# Changing a nanobody against methylmalonyl-CoA epimerase

The target is methylmalonyl-CoA epimerase from Chloroflexota: MLSGNAPCTVRHLDHVCIAVKDIEETIAFYKKVFDITADPVEDISDQGVKGCLMTVGTSRIELIEPTDPNGGIARFIERKGEGLHHVALQVENIQEKLNALASEGVELIDKEAREGLSGTIAFLHPRATRGVLIELVEKQ

The starting nanobody, numbered sequentially rather than by an antibody scheme: QLQLVESGGGLVQAGGSMRLSCAASGSIDYYWMGWHRQAPGKQRELVAAIFDKPFFADDSVKGRFTISRDNTKNTVYLQMNSLKVEDTAVYYCARFFEYYDRLTYWGQGTQVTVSS

Folding the sequences together gives this model.
């Protein structure tokens, strides 16, 4: 660790992700109650979900709905119900940040950043973060 | 590299029982552990998985199979009761991530053969 410096400085909260049973019903609820408008729903079939982003100020809310009844999000909902799935923190130079975190002993899910719905992303392991699934994201 | 080693397979008469074990070379905390099977000429299919509670892929095994885990030993178990000839397959242990199934590690498999 650099003296007095954090290995992974964050620009801002990028998004929270919420797993839901019915994405269209949820989009309608957010529009009706909060006047929040969602981007078009995208089918991410290789991950067994469909999802969308909703801009809220400088941050976003991500909604995901399982399309594979045996997939990870379906199992999450079966186990925990609908609700908060992960928190995403926006960073710059994501691969350098991942390398710095690894050298500090922070356990990673993704050692190398990759493309995701929200940008270039990587997950930290919840063991390292008090049980919270944290995503780092870098936007183009 | 995480390694998963299955044991406990073999030959069993229909109606019998068998217990499969899977030992991981690393931590299984915060991961789903599961069993898939592949019968001759069929595609590999999920049988059961467990995080904190069991998940069964369909009713054909629910009530006959039990899945459990011991995180202190990095081990997951599949107890198979009332076995049928249709349960004959290679059984694979897997560790996978909740959000993205892409981080799946597989064992080499253990043969289960149920004779009539």
């Amino acid at each position: 660790m650099l003296s007095g410096n954090a290995p992974c400085t964050v620009r801002h909260l990028d998004h929270v992700c919420i797993a839901v049973k019915d994405i269209e019903e949820t989009i309608a609820f957010y529009k009706k109650v909060f006047d929040i408008t969602a981007d078009p729903v995208e089918d991410i079939s290789d991950q067994g979900v469909k999802g969308c982003l909703m801009t809220v100020g400088t941050s976003r809310i991500e909604l995901i709905e399982p399309t594979d009844p045996n997939g990870g999000i379906a199992r999450f909902i079966e186990r925990k119900g609908e609700g908060l799935h992960h928190v995403a923190l926006q960073v710059e130079n994501i691969q350098e940040k991942l390398n710095a975190l690894a050298s500090e002993g922070v356990e990673l899910i993704d050692k190398e950043a990759r493309e995701g719905l929200s940008g270039t992303i990587a997950f930290l392991h919840p063991r390292a973060t008090r049980g919270v699934l944290i995503e780092l994201v870098e936007k183009q | 590299q995480l390694q998963l080693v299955e044991s406990g397979g073999g030959l069993v008469q229909a109606g019998g029982s068998m217990r499969l074990s899977c030992a991981a070379s690393g931590s299984i905390d915060y991961y789903w552990m599961g069993w898939h099977r592949q019968a001759p000429g069929k595609q590999r299919e999920l049988v059961a998985a467990i995080f904190d509670k069991p998940f069964f892929a369909d009713d054909s095994v629910k009530g006959r199979f039990t899945i459990s885990r011991d995180n202190t030993k990095n081990t997951v178990y599949l107890q198979m009761n009332s076995l049928k000839v249709e349960d004959t397959a290679v059984y694979y242990c897997a560790r996978f991530f909740e959000y993205y199934d892409r981080l799946t590690y597989w064992g080499q498999g253990t043969q289960v053969t149920v004779s009539s």

All structures and binding outcomes here are computed predictions, untested by experiment.

## E98Y and Y100Q

What do E98Y and Y100Q do in the binder's CDR3 loop?

The mutant is predicted to bind more weakly than the start. Glu98 originally forms a salt bridge with the target's Arg79 and touches its Phe76, while Tyr100 rests against target Gln47, Arg114 and Phe123. The mutant cannot be placed reliably, and either change could be responsible.

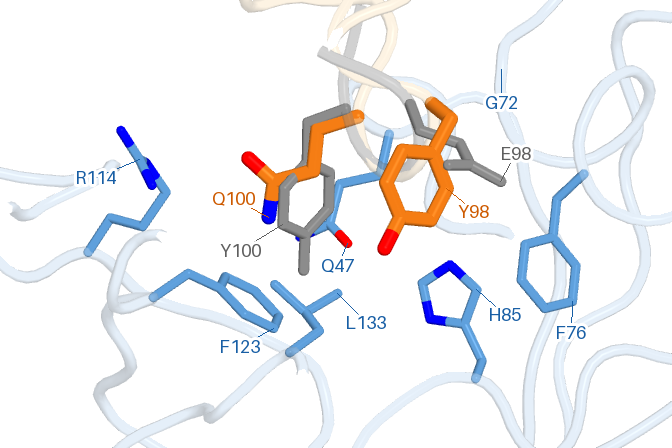
E98Y and Y100Q near target Phe76, Arg114 and Phe123, with old side chains gray, new ones orange and target residues blue. These views use one predicted model apiece and draw its polar contacts as dashes; the description keeps to bonds found in a majority of the models.

## W32Y and E98W

How does W32Y in CDR1 fare alongside E98W?

Computed binding goes down from the start. Trp32 normally lies against the target's Arg75, and a tryptophan at binder position 98 lacks the charge to pair with target Arg79. That may matter, but the new contacts are uncertain.

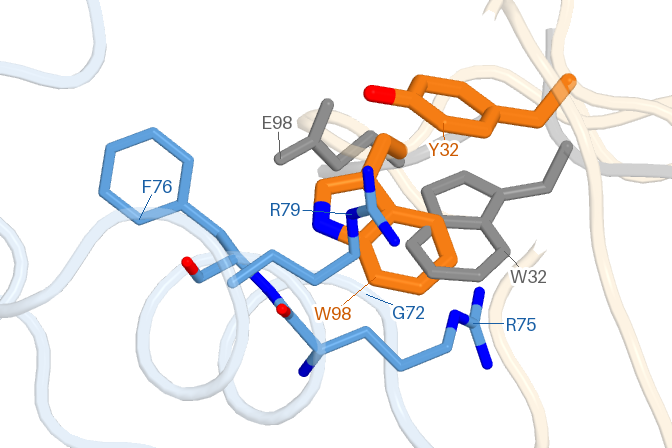
W32Y and E98W beside target Arg75, Phe76 and Arg79.

## Y31F and F51L

What if Y31F removes a hydroxyl and F51L a ring?

The pair ranks lower than the start, where Tyr31 touches the target's His125 and Phe51, in CDR2, meets its Arg79. With no dependable model of the new complex, the cause stays open.

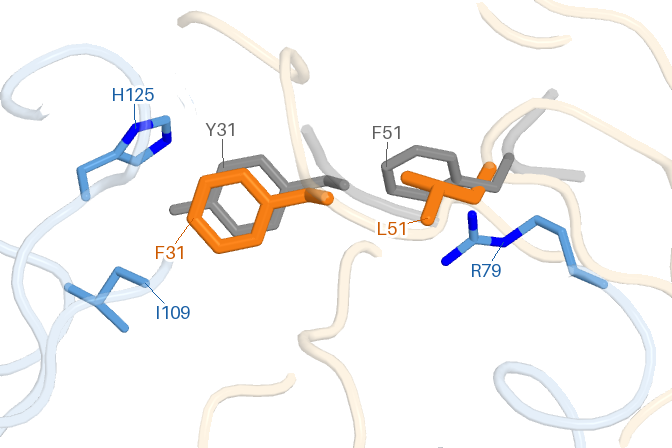
Y31F and F51L with target Arg79, Ile109 and His125.

## D52E and Y99S

What follows from combining D52E with Y99S?

Together they are expected to hurt binding. In the start, Asp52 pairs with target Arg79, and Tyr99 nestles among target Ile64, Ile73, His85, His86 and Phe123. Serine would probably leave that space underfilled, though the pose is unresolved and the longer acid could also contribute.

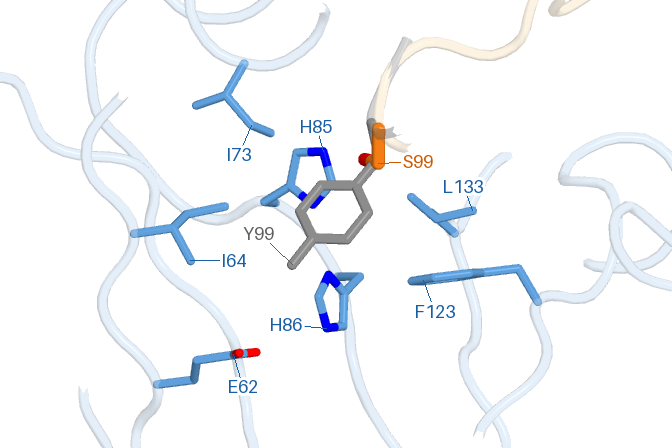
Y99S amid target Ile64, Ile73, His85, His86 and Phe123.

## Y30T and F51Y

Where do Y30T and F51Y leave the design?

It ranks below the start. Threonine offers less surface than Tyr30, which spans the target's His125, Pro126, Arg127 and Gly131, while F51Y adds a hydroxyl to a ring beside target Arg79. Their effects cannot be separated, and no trustworthy pose emerges.

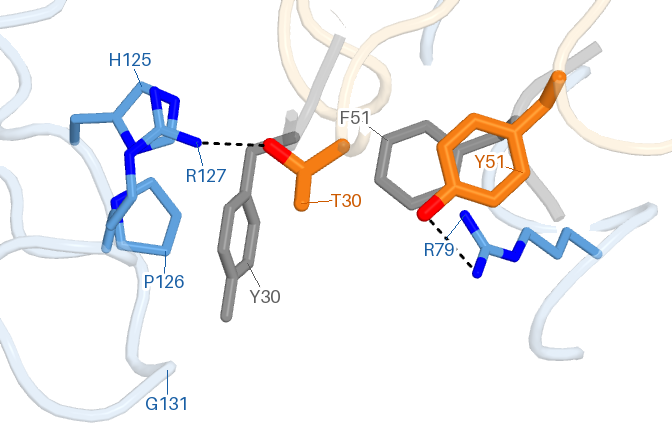
Y30T and F51Y near target Arg79, Pro126 and Arg127.

## Y100I

Does Y100I alone make a difference?

Computed binding stays about level with the start. The ring lying against target Gln47, Arg114 and Phe123 therefore seems dispensable, although where isoleucine would sit is unclear.

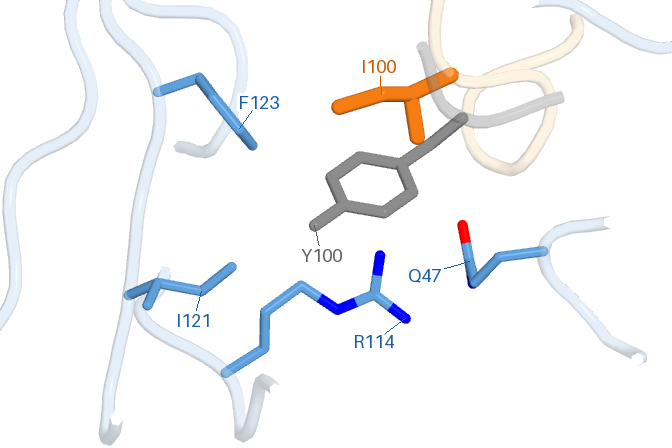
Y100I beside target Gln47, Arg114 and Phe123.

## Y31S and Y100E

What happens when Y31S and Y100E replace two tyrosines?

This mutant is predicted to bind more tightly and becomes the running best, carrying both changes forward. Glu100 still touches target Gln47 and now forms a salt bridge with target Arg114. Ser31 has no lasting contact where tyrosine met target His125.

Elsewhere, the binder's Phe97 gains target His125 and Pro126, and its Glu98 adds a backbone hydrogen bond to target His85, while its Asp29 loses one to target Arg127. The new charge pair is a plausible contributor, but neither change is tested alone.

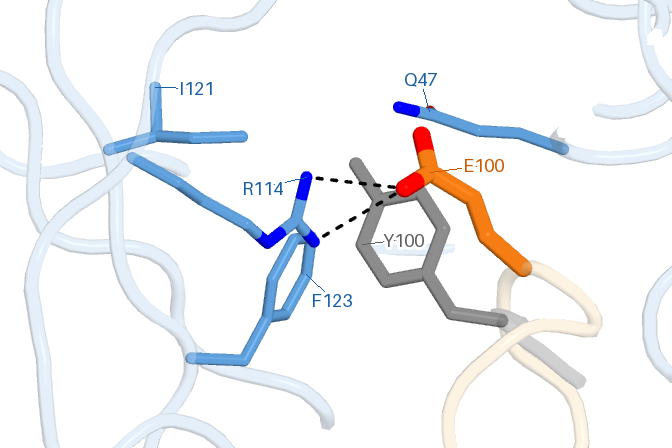
Y100E with target Gln47, Arg114 and Phe123.

## E98L

How does E98L, a hydrophobic replacement for an acid, compare?

It ranks far lower than the running best. Glu98 touches the target's Phe76, pairs with its Arg79 and makes a backbone hydrogen bond to its His85. Leucine cannot form the salt bridge, a likely cause, though its placement is uncertain.

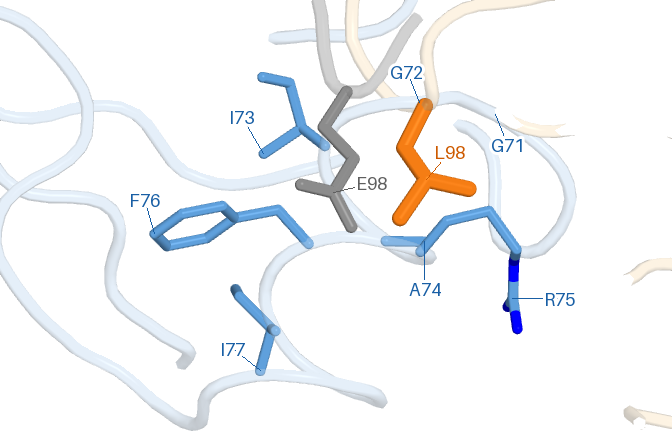
E98L laid onto the earlier design's pose, near target Ile73, Arg75 and Phe76.

## R102E

What does reversing a CDR3 charge with R102E do?

The change is computed to be unfavorable. Arg102 lies against the target's Arg114 despite their like charges, yet Glu102 finds no stable partner. Binder Phe55 also leaves target Arg75, and binder Phe97 leaves target Pro126. The lost packing apparently outweighs any relief from repulsion.

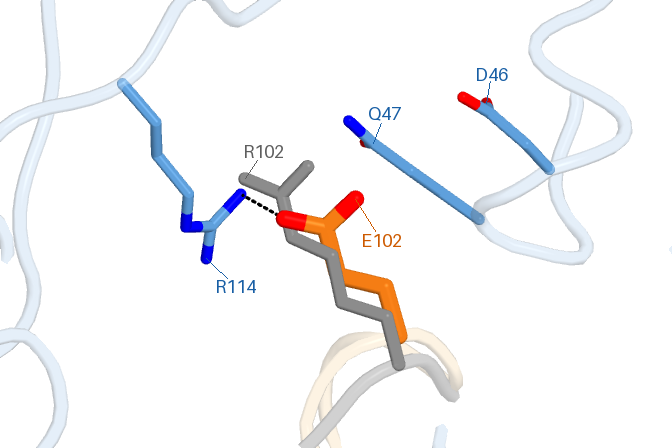
R102E near target Asp46, Gln47 and Arg114.

## Y30F

Does removing just a hydroxyl with Y30F matter?

Computed binding drops sharply. In the running best, Tyr30 covers target Pro126, Arg127, Arg130 and Gly131. Its polar tip may suit this arginine-rich patch, but those contacts do not explain so large a loss, and the mutant lacks a reliable pose.

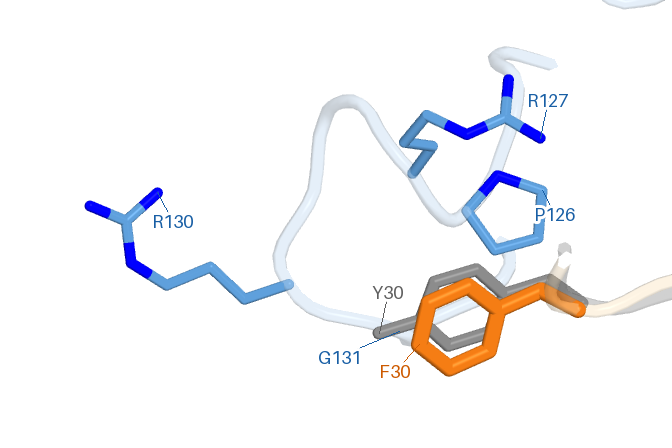
Y30F beside target Pro126, Arg127, Arg130 and Gly131.

## D52K and R102D

What comes of two charge reversals, D52K and R102D?

The mutant is predicted to bind much more weakly. Asp52 only grazes target Arg79 in the running best, but lysine there could repel it. R102D removes the long side chain resting on target Arg114. Either could hurt, and the new arrangement is unresolved.

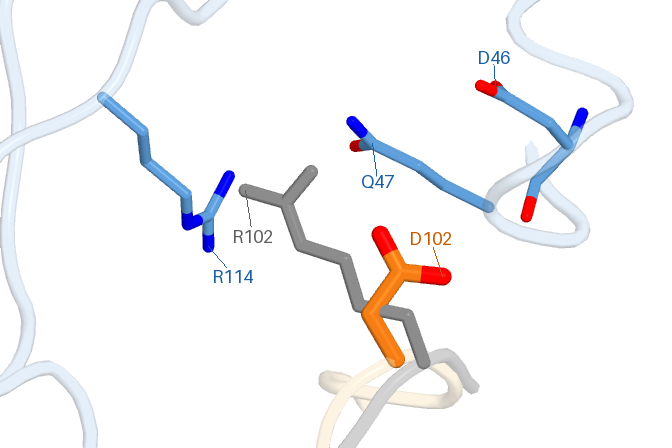
R102D laid onto the earlier design's pose, with target Asp46, Gln47 and Arg114.

## F96Q

How does CDR3 respond to F96Q?

The ranking hardly moves, and the running best stays. Glutamine contacts target Arg75 as phenylalanine does, but the pose shifts. The binder's Glu98 and Tyr99 gain polar bonds to target Lys80, while its Phe55 leaves target Arg75 and its Phe97 leaves target His125. Gains and losses may roughly cancel.

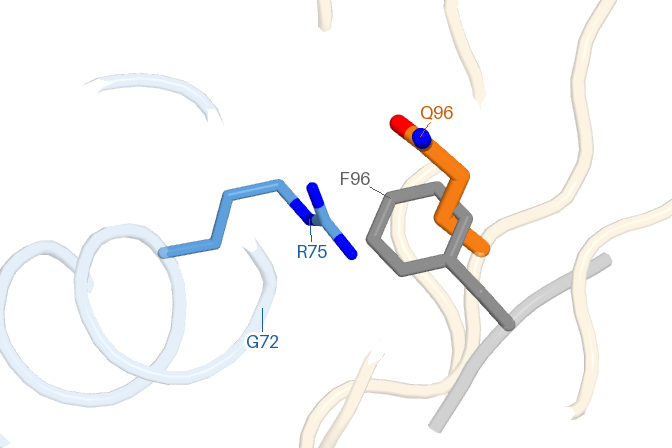
F96Q next to target Gly72 and Arg75.

## D101G

What if D101G removes a side chain altogether?

Computed binding goes up greatly, and the change joins the running best. Asp101 hydrogen-bonds to the backbone of target Gly72 but sits near another negative charge, target Asp68. Glycine only brushes this surface.

Its neighbors gain backbone-to-backbone hydrogen bonds, binder Glu98 with target Ile73 and binder Glu100 with target Gly72, and binder Tyr99 reaches target Leu133. Less repulsion and more flexibility probably let the loop settle, even though Glu100 gives up its salt bridge to target Arg114.

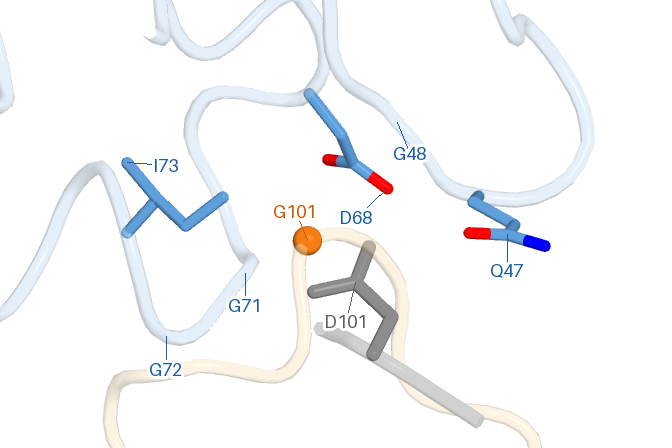
D101G among target Gln47, Asp68, Gly72 and Ile73.

## F55M

What is the effect of F55M in CDR2?

It is expected to hurt binding badly. Phe55 lies across target Arg75 and Glu78, whereas methionine keeps only Arg75. Despite some new contacts elsewhere, binder Glu98 loses its backbone bond to target Ile73, suggesting that the rigid ring helps position the wider interface.

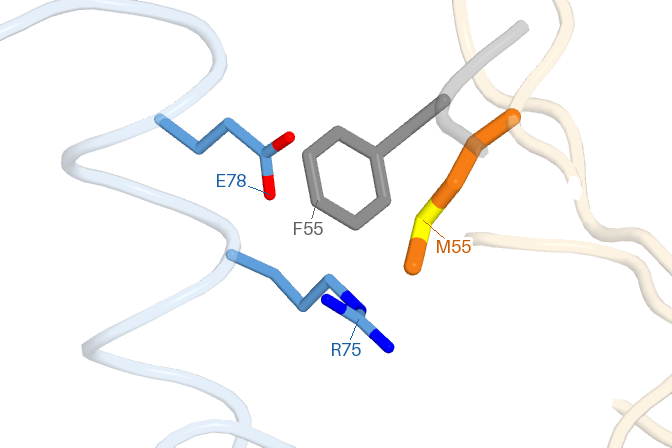
F55M with target Arg75 and Glu78.

## E98N and R102Y

How do E98N and R102Y fare together?

They are computed to be highly unfavorable. In the running best, Arg102 now pairs with target Asp68 and hydrogen-bonds to the backbones of target Ser45 and Gln47, while Glu98 still pairs with target Arg79. Neutral replacements forfeit both salt bridges, a possible explanation that no firm pose confirms.

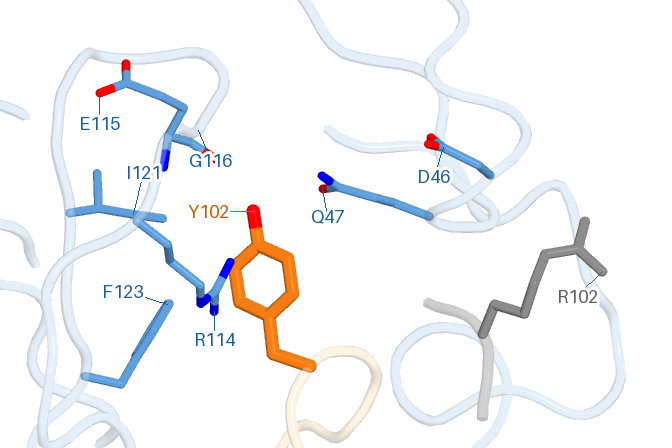
R102Y laid onto the earlier design's pose, near target Asp46, Gln47 and Arg114.

## F51M and R102T

What about F51M with R102T?

Predicted binding is about unchanged, and neither is carried forward. Met51 keeps phenylalanine's contact with target Arg79. Thr102 lacks the bridge to target Asp68, but still touches target Gln47 and hydrogen-bonds to the backbone of target Asp46. Binder Asp52 also pairs with Arg79, which may help compensate.

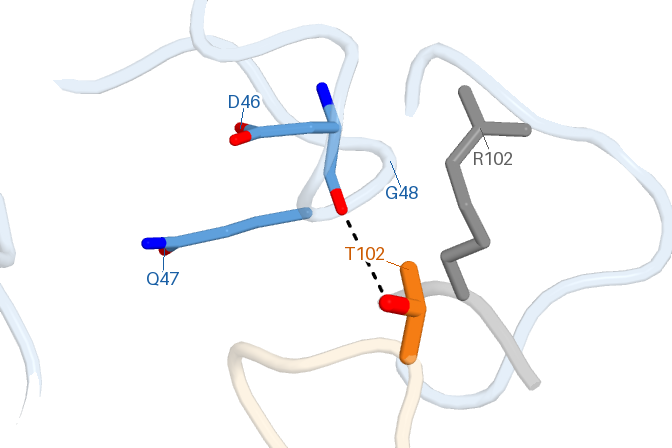
R102T by target Asp46, Gln47 and Gly48, with the old binder laid onto the new pose.

## R102D

What does R102D do by itself?

It ranks far below the running best. Arginine's bonds to target Ser45, Gln47 and Asp68 give way to a glancing contact with target Asp46, and binder Glu98 loses its backbone bond to target Ile73. A short acid probably suits this acidic patch poorly.

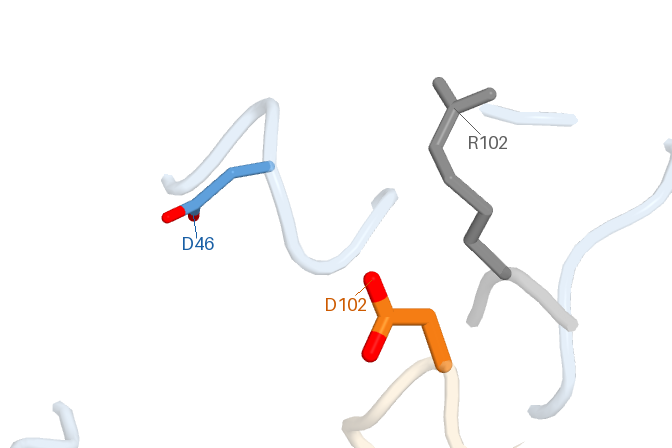
R102D near target Asp46, with the old binder laid onto the new pose.

## E98T

How does a small polar side chain perform in E98T?

The mutant is predicted to bind far more weakly. Glu98 engages target Ile73, Phe76, Arg79 and His85. Threonine's contacts cannot be assigned, but like every other replacement tried here it lacks a negative charge, which points to the Arg79 salt bridge.

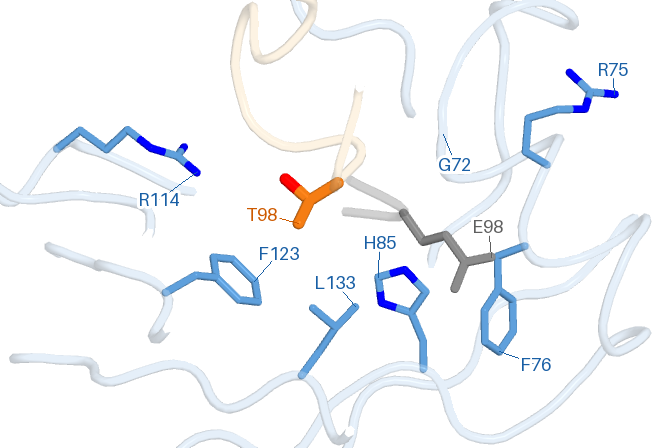
E98T laid onto the earlier design's pose, near target Arg75, Phe76 and His85.

## The overall best: Y31S, Y100E and D101G

This design ranks far higher than the start and has a confidently predicted interface: QLQLVESGGGLVQAGGSMRLSCAASGSIDYSWMGWHRQAPGKQRELVAAIFDKPFFADDSVKGRFTISRDNTKNTVYLQMNSLKVEDTAVYYCARFFEYEGRLTYWGQGTQVTVSS

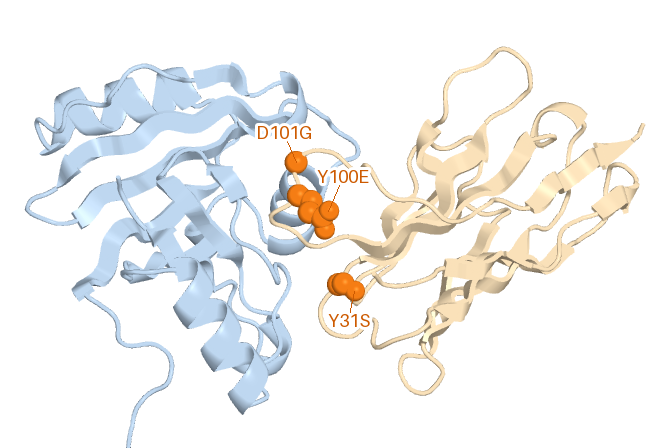
The final complex, with the target pale blue, the binder pale orange and the changes Y31S, Y100E and D101G as orange spheres.

## What does this target want from a binder?

The predictions favor a CDR3 whose backbone bonds to target Gly72 and Ile73, with glycine rather than aspartate at binder position 101. They favor Glu98 facing target Arg79, and Arg102 facing target Asp68, although Thr102 is tolerated alongside Met51. Binder Phe97 and Tyr99 supply aromatic packing around target Ile109. Ser31 and Glu100 are favored as a pair, while rings at binder positions 96 and 100 appear optional in the designs where they are replaced.

Outside CDR3, the predictions favor binder Tyr30, hydroxyl included, against target Pro126 and Arg127, and binder Phe55 across target Arg75 and Glu78. They argue against swapping these for phenylalanine and methionine respectively, removing the charge of Glu98, or placing an acid at binder position 102.